# Fitting a Minibinder to Thioredoxin

How does a small protein grip a surface made of exposed rings, methionines and stretches of backbone? It has to cover the nonpolar groups while giving any polar group it buries a substitute for water. That is the problem posed by this site on thioredoxin, a small redox protein.

Target sequence: MAIVKATDQSFSAETSEGVVLADFWAPWCGPCKMIAPVLEELDQEMGDKLKIVKIDVDENQETAGKYGVMSIPTLLVLKDGEVVETSVGFKPKEALQELVNKHL

Starting binder, 72 residues: DELLKRRLSRRELRRLKREMRRIFRRAKRKGLFESKFEIRTYRRILENFSEDEYDFNFVLNYLYFRRKYANQ

Folding the sequences together gives this model.
Amino acid sequence: MAIVKATDQSFSAETSEGVVLADFWAPWCGPCKMIAPVLEELDQEMGDKLKIVKIDVDENQETAGKYGVMSIPTLLVLKDGEVVETSVGFKPKEALQELVNKHL
Amino acid sequence: DELLKRRLSRRELRRLKREMRRIFRRAKRKGLFESKFEIRTYRRILENFSEDEYDFNFVLNYLYFRRKYANQ
């Protein structure tokens, strides 16, 4: 499944069903760039069990505020549209997978 | 970078934090930051030094930040 690019207009719809890992990032954020390959690995390994959504907080200035995201990188785990985990800062694949697995 | 190849001491981390704070204040005075999210992110990194997190996250942020702003 391809990783989805979300916007302020699409984020709610893209994260409304199932287990979603949402990545809040921006181009200036070095550690955010290190998370990108981790997300590609998770996407490949977890298949349809996990949907991954990315949102650029500089281009989309409303969604971070709505979900209380105050710094990046921040990843949220959502289940059926509700936030169930928050992960601030760089985390390796195994840590993110553990957070997601708790809600499958 | 060599700083990512090993675990740093508490003293070394404090030194990097002082340097980053100095550069941050200069960059802010010169209006060099690209967005309020960037300013807020670096401020939180400088204010929330935590022994509970592995220092890798701080060092990573420090290295990208220094590369961008140290010579501005």
């Amino acid at each position: 499944m391809a990783i989805v690019k979300a916007t302020d207009q699409s984020f709610s719809a893209e994260t409304s069903e199932g287990v979603v890992l949402a990545d809040f990032w921006a181009p200036w954020c070095g550690p955010c760039k290190m998370i990108a390959p981790v997300l590609e690995e998770l996407d490949q390994e977890m298949g349809d069990k996990l949907k991954i959504v990315k949102i650029d907080v500089d281009e989309n200035q409303e969604t971070a505020g709505k979900y209380g995201v105050m710094s990046i990188p921040t990843l949220l785990v959502l289940k059926d549209g509700e936030v169930v985990e928050t992960s601030v800062g760089f985390k390796p694949k195994e840590a993110l997978q553990e957070l997601v697995n708790k809600h499958l | 970078d060599e700083l990512l190849k090993r675990r740093l001491s508490r003293r070394e981390l404090r030194r990097l934090k002082r340097e980053m704070r100095r550069i941050f204040r200069r960059a802010k005075r010169k209006g060099l930051f690209e967005s309020k999210f960037e300013i807020r992110t670096y401020r939180r990194i400088l204010e929330n030094f935590s022994e509970d997190e592995y220092d890798f996250n701080f060092v990573l942020n420090y290295l990208y930040f220094r590369r961008k702003y140290a010579n501005q």

All structures and binding outcomes here come from computation, with nothing measured. Each mutant is built on the running best and compared with it.

## Y64F

Does Y64F do anything to binding? Yes, it strengthens predicted binding. In the binder's third helix, Tyr64 rests on target Gly30 and Pro31. Phenylalanine keeps both and adds target Met34, suggesting that this nonpolar patch suits a ring without a hydroxyl. Y64F is carried forward.

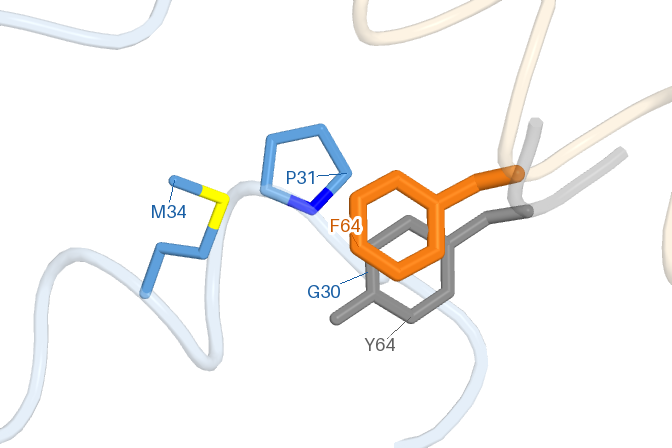
Y64F beside target Gly30, Pro31 and Met34, with the old side chain gray, the new one orange and target residues blue. Each close-up shows one of several predicted models, with close polar atoms joined by dashes; the discussion ignores those that don't recur across predictions.

## S35I

How does S35I alter the interaction? The predicted interaction is greatly diminished. Ser35, in a binder loop, hydrogen-bonds to target Asp58, whereas the mutant cannot be placed reliably on the target. Isoleucine has no hydroxyl to offer that carboxylate, a likely reason for the loss.

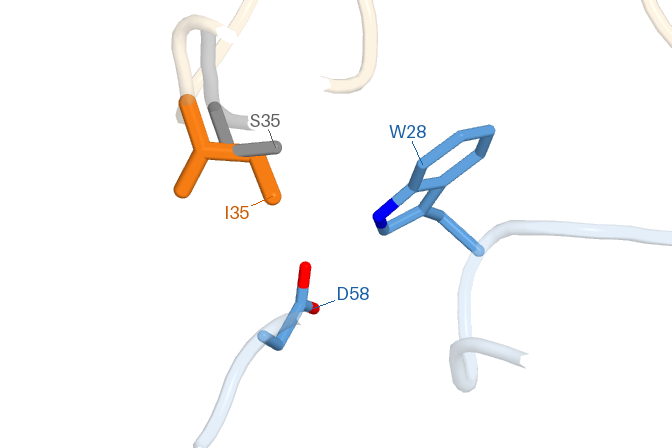
S35I near target Trp28 and Asp58.

## F37E and E38N

With F37E and E38N, does the binder become less sticky? Yes, far less in the prediction. On its second helix, Phe37 contacts target Val57, Ala64 and Val69 through Ile72, while Glu38 lies against target Trp28. No dependable complex emerges for the mutant. Burying a charge is probably costly, but this pair cannot apportion the blame.

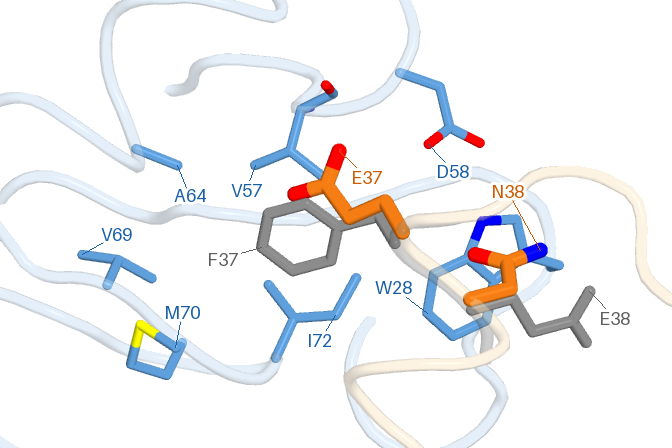
F37E and E38N laid onto the earlier pose, with target residues including Trp28, Val57 and Ile72.

## F37L and F64L

Is binding enhanced by F37L with F64L? No, predicted binding is sharply diminished. The rings that covered the target's Ile72 and Pro31 patches are gone, and the binder's placement becomes uncertain. Leucine is still nonpolar, so size or shape probably matters at one position or both.

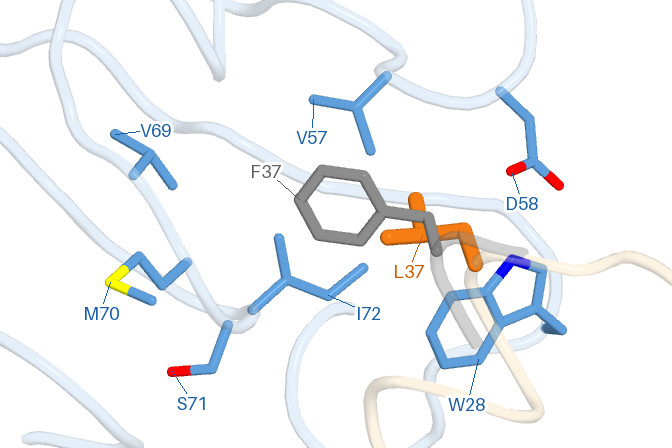
F37L among target residues including Trp28, Val57, Met70 and Ile72.

## N57Y

Is there any benefit from N57Y? None: it is a large predicted liability. Binder Asn57 touches target Gly89 and Phe90 and hydrogen-bonds to the latter's backbone. Tyrosine yields no trustworthy arrangement, perhaps because its long ring does not fit so near the target's main chain.

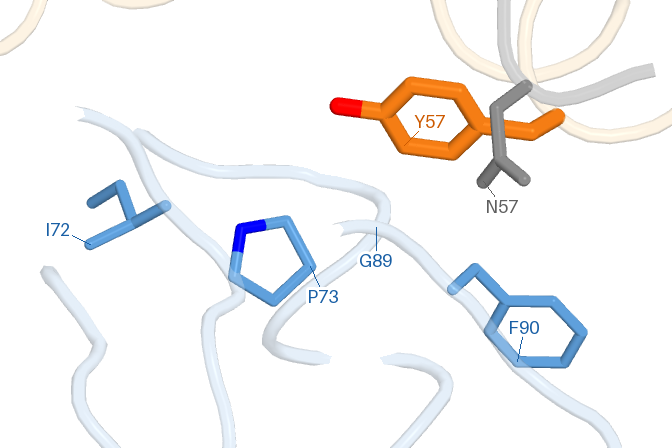
N57Y near target Ile72, Pro73, Gly89 and Phe90.

## E38N

If the running best acquires E38N alone, which way does binding move? Steeply downward, by prediction. Binder Glu38 lies against target Trp28, and with asparagine the binder has no well-defined position. The shorter, neutral side chain may cover the indole poorly. This substitution is therefore damaging even with binder Phe37 intact.

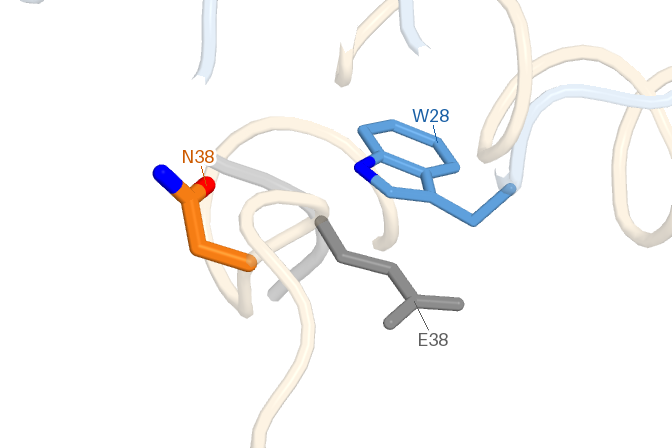
E38N laid onto the earlier pose, beside target Trp28.

## F37R

Does F37R affect binding at all? Yes, it severely weakens predicted binding. Binder Phe37 sits among largely nonpolar target residues, and arginine leaves no credible docking to inspect. Alongside the glutamate and leucine mutants, this suggests a preference for an uncharged ring, though only arginine is tested alone.

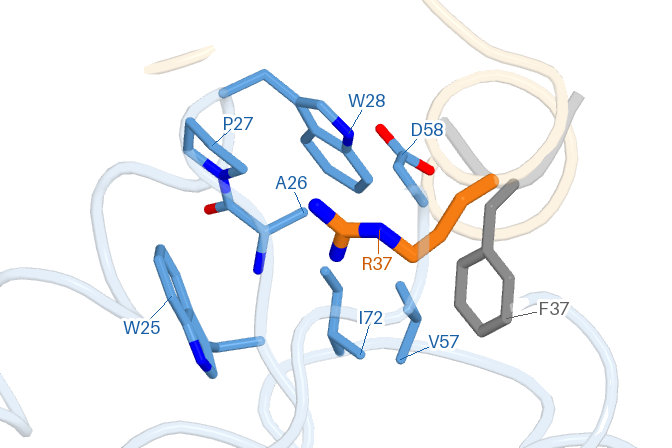
F37R laid onto the earlier pose, with target residues including Trp28, Val57, Asp58 and Ile72.

## T41H

How does T41H change the interaction? The modelled interaction is greatly enhanced. In the running best, Thr41 touches target Trp28 and Ser71 and hydrogen-bonds to the Ile72 backbone. Histidine retains all this and also presses against Ile72, so its ring plausibly adds coverage while satisfying the backbone. Binder Arg44 gains target Ser71, while binder Phe37 leaves target Ala64. T41H is carried forward with Y64F.

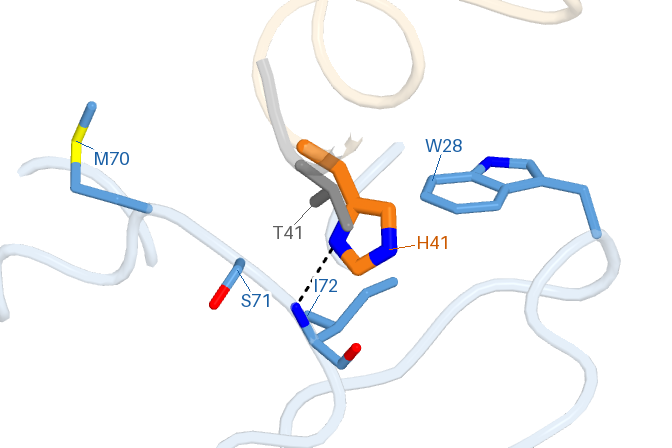
T41H beside target Trp28, Met70, Ser71 and Ile72.

## R21E and H41T

Do R21E and H41T make the binder less sticky? Yes, much less, as computed. Threonine keeps the backbone hydrogen bond but gives up packing against target Ile72, and contacts regained with target Ala64 and Phe90 do not compensate. Binder position 21, in the first helix, has no lasting target contact in either form. The reversal at 41 is the likelier cause, although R21E is never isolated.

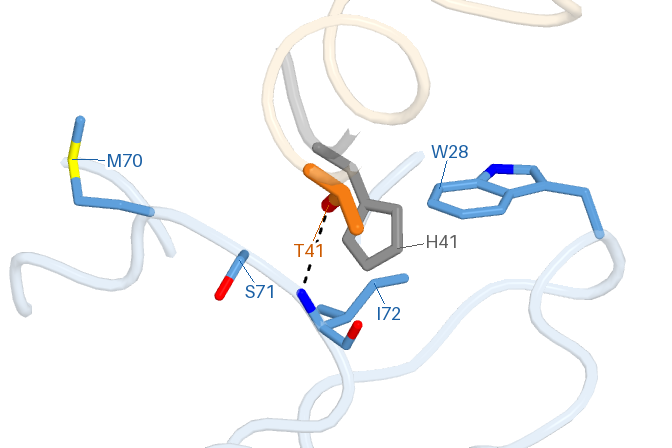
H41T beside target Trp28, Met70, Ser71 and Ile72.

## E34I

Does E34I enhance binding? No, predicted binding falls a long way. The binder's loop residue Glu34 leans on target Trp28, while isoleucine makes no consistent contact. Binder Tyr42 picks up Trp28, but binder Leu60 and Phe64 lose target Phe90 and Met34, respectively. The loop may thus influence how the third helix sits.

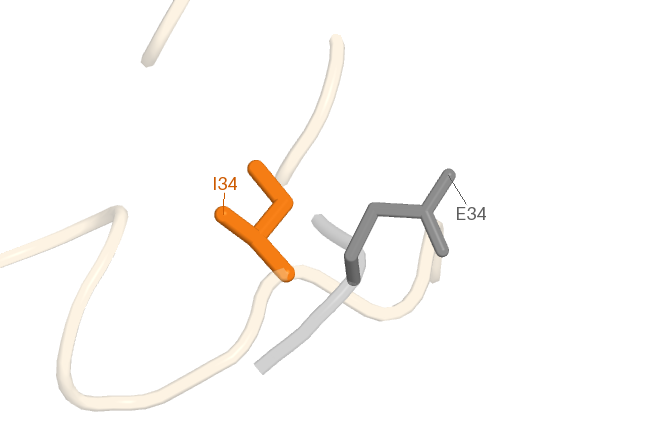
E34I with the old binder laid onto the new pose and no target residue close enough to draw.

## N57I

Does N57I bring any benefit? Neither benefit nor harm is predicted. Binder Asn57 only grazes target Gly89 and Phe90 in the running best, and isoleucine settles against target Val88 and Gly89. A polar side chain seems dispensable here, which fits bulk being tyrosine's problem. Asn57 stays.

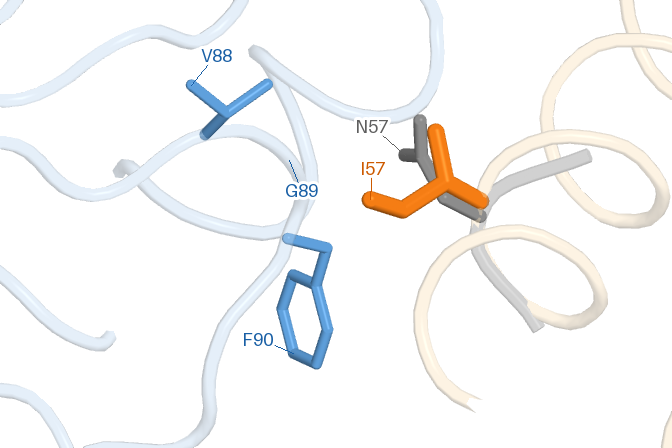
N57I near target Val88, Gly89 and Phe90.

## H41I

Suppose the running best acquires H41I: where does binding go? Far downward, in the model. Isoleucine still touches target Trp28 and Ser71 but loses both the packing and the hydrogen bond at Ile72. Binder Arg44 also loses target Ser71. A purely hydrocarbon side chain probably leaves the target's backbone without a needed partner.

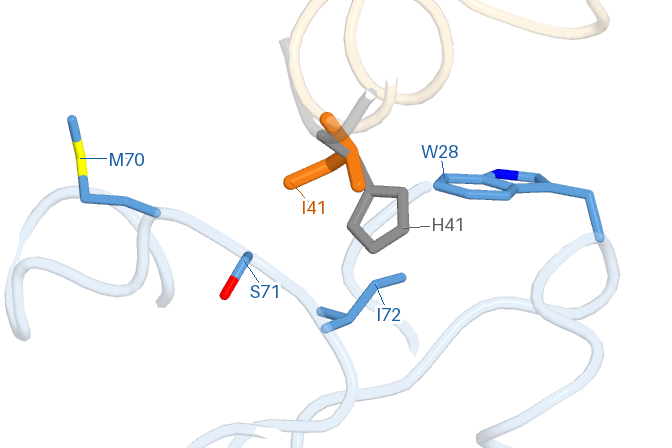
H41I beside target Trp28, Met70, Ser71 and Ile72.

## L60S

Does L60S do anything to binding? Yes, it greatly weakens computed binding. Binder Leu60 spans target Pro31, Met34 and Phe90, whereas serine reaches only Pro31. Binder Phe64 also loses Pro31 and Met34, and binder Glu34 leaves target Trp28 and sits near the like-charged target Asp58. Leucine's nonpolar bulk appears to help seat the wider interface.

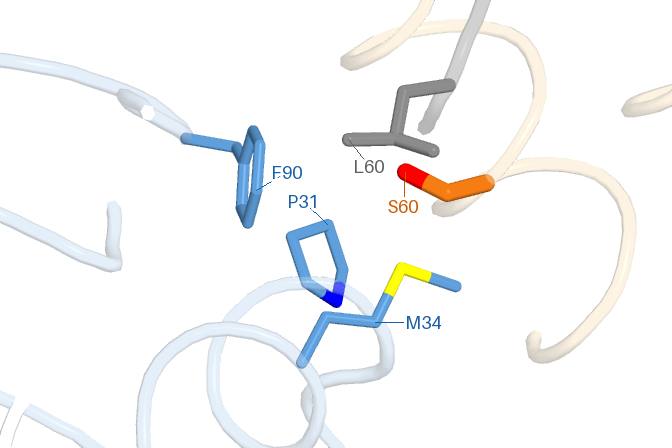
L60S facing target Pro31, Met34 and Phe90.

## F64I

What does F64I do to the interaction? The predicted interaction is much diminished. Isoleucine keeps target Gly30 and Pro31 but misses Met34, and binder Leu60 loses target Phe90. A short, branched side chain may be a poor replacement for a broad ring on this surface.

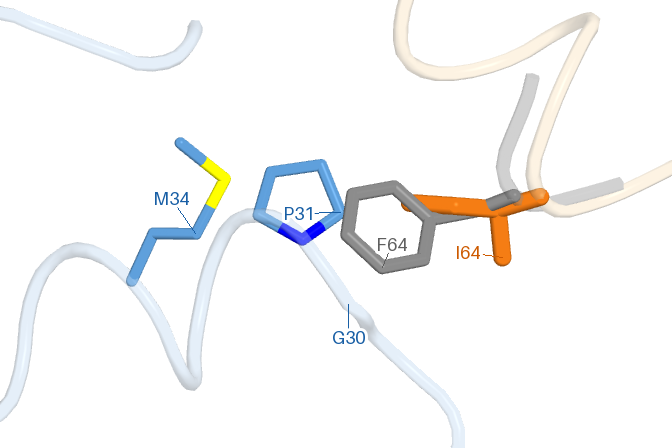
F64I beside target Gly30, Pro31 and Met34.

## H41N and R44F

With H41N and R44F, does the binder become less sticky? No, it is predicted to be stickier. Binder Asn41 gives up packing against target Ile72 but preserves the backbone hydrogen bond and the Trp28 and Ser71 contacts. Binder Phe44 covers target Met70 and Ser71, as arginine does, and an aromatic face may suit methionine better. Elsewhere, binder Phe37 trades target Val69 for Ala64, while binder Tyr42 and Asn57 gain target Trp28 and Phe90, respectively. Neither substitution is tested alone, so the credit belongs to the pair, and both are carried forward.

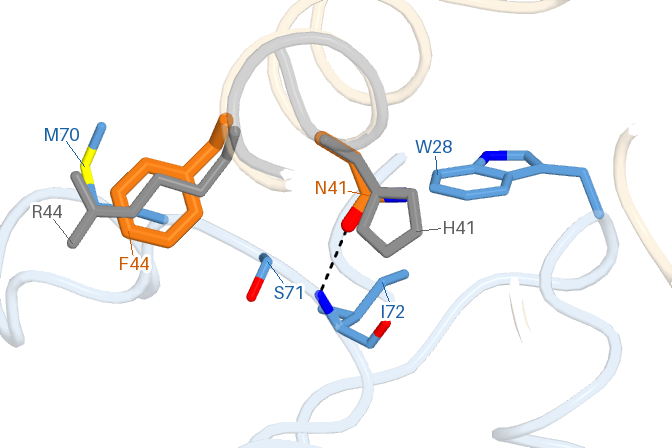
H41N and R44F beside target Trp28, Met70, Ser71 and Ile72.

## F64W

Is binding enhanced by F64W? No, predicted binding is essentially unaltered. Tryptophan covers target Gly30 and Pro31 but loses Met34. Isoleucine loses that contact too and fares far worse, so an aromatic face probably matters more than reaching Met34. Binder Phe64 stays.

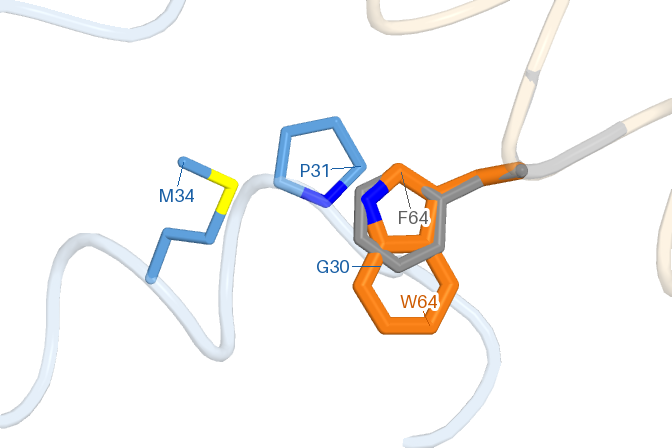
F64W beside target Gly30, Pro31 and Met34.

## L60S alongside Asn41 and Phe44

Is there any benefit from L60S in this new setting? None: it remains a large predicted liability. Serine just brushes target Pro31 and abandons Met34 and Phe90. Binder Phe56 takes up those two, apparently without making good the loss, and binder Glu34 again approaches target Asp58.

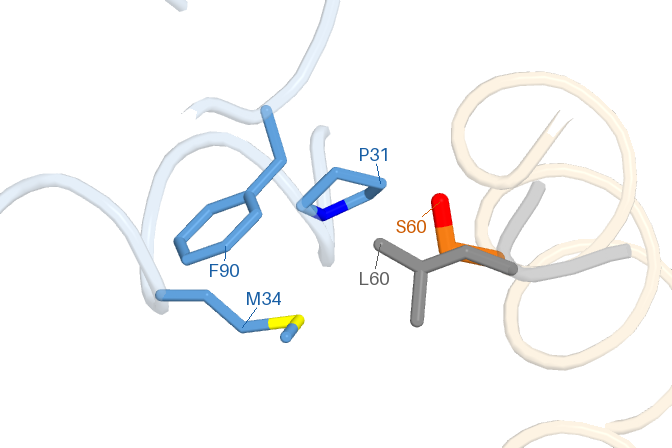
L60S near target Pro31, Met34 and Phe90.

## What thioredoxin wants from a binder

The best design overall carries T41N, R44F and Y64F relative to the start. Its predicted binding is far better, and its interface is modelled with confidence.

Final sequence: DELLKRRLSRRELRRLKREMRRIFRRAKRKGLFESKFEIRNYRFILENFSEDEYDFNFVLNYLFFRRKYANQ

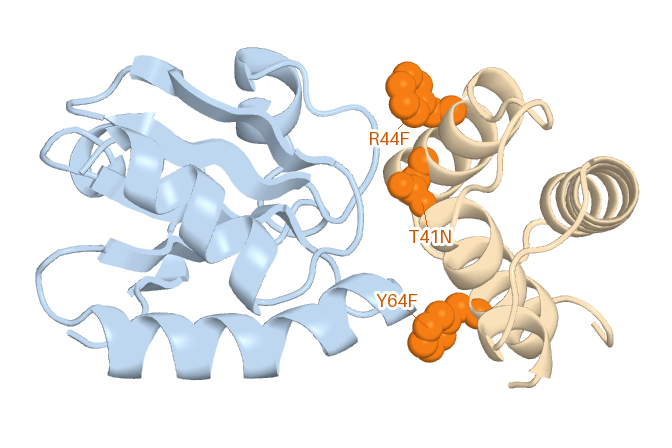
The final complex, with the target pale blue, the binder pale orange and side chains that differ from the start as orange spheres.

On the binder's second helix, the predictions favor phenylalanine at 37 against the nonpolar patch around target Val57 and Ile72. At 41 they favor a side chain that hydrogen-bonds to the target's Ile72 backbone: histidine outdoes threonine, and asparagine does better still when paired with Phe44 over target Met70. They also favor keeping binder Glu34 and Glu38 against target Trp28, and binder Ser35 bonded to target Asp58.

On the third helix, they favor leucine at 60 and an aromatic ring at 64, phenylalanine or tryptophan ahead of tyrosine, to cover the surface around target Pro31. Binder position 57 accepts asparagine or isoleucine. The changes to avoid are charge at 37, tyrosine at 57, a small polar residue at 60, an aliphatic replacement at 64, and hydrocarbon at 35 or 41, where the target offers a hydrogen bond.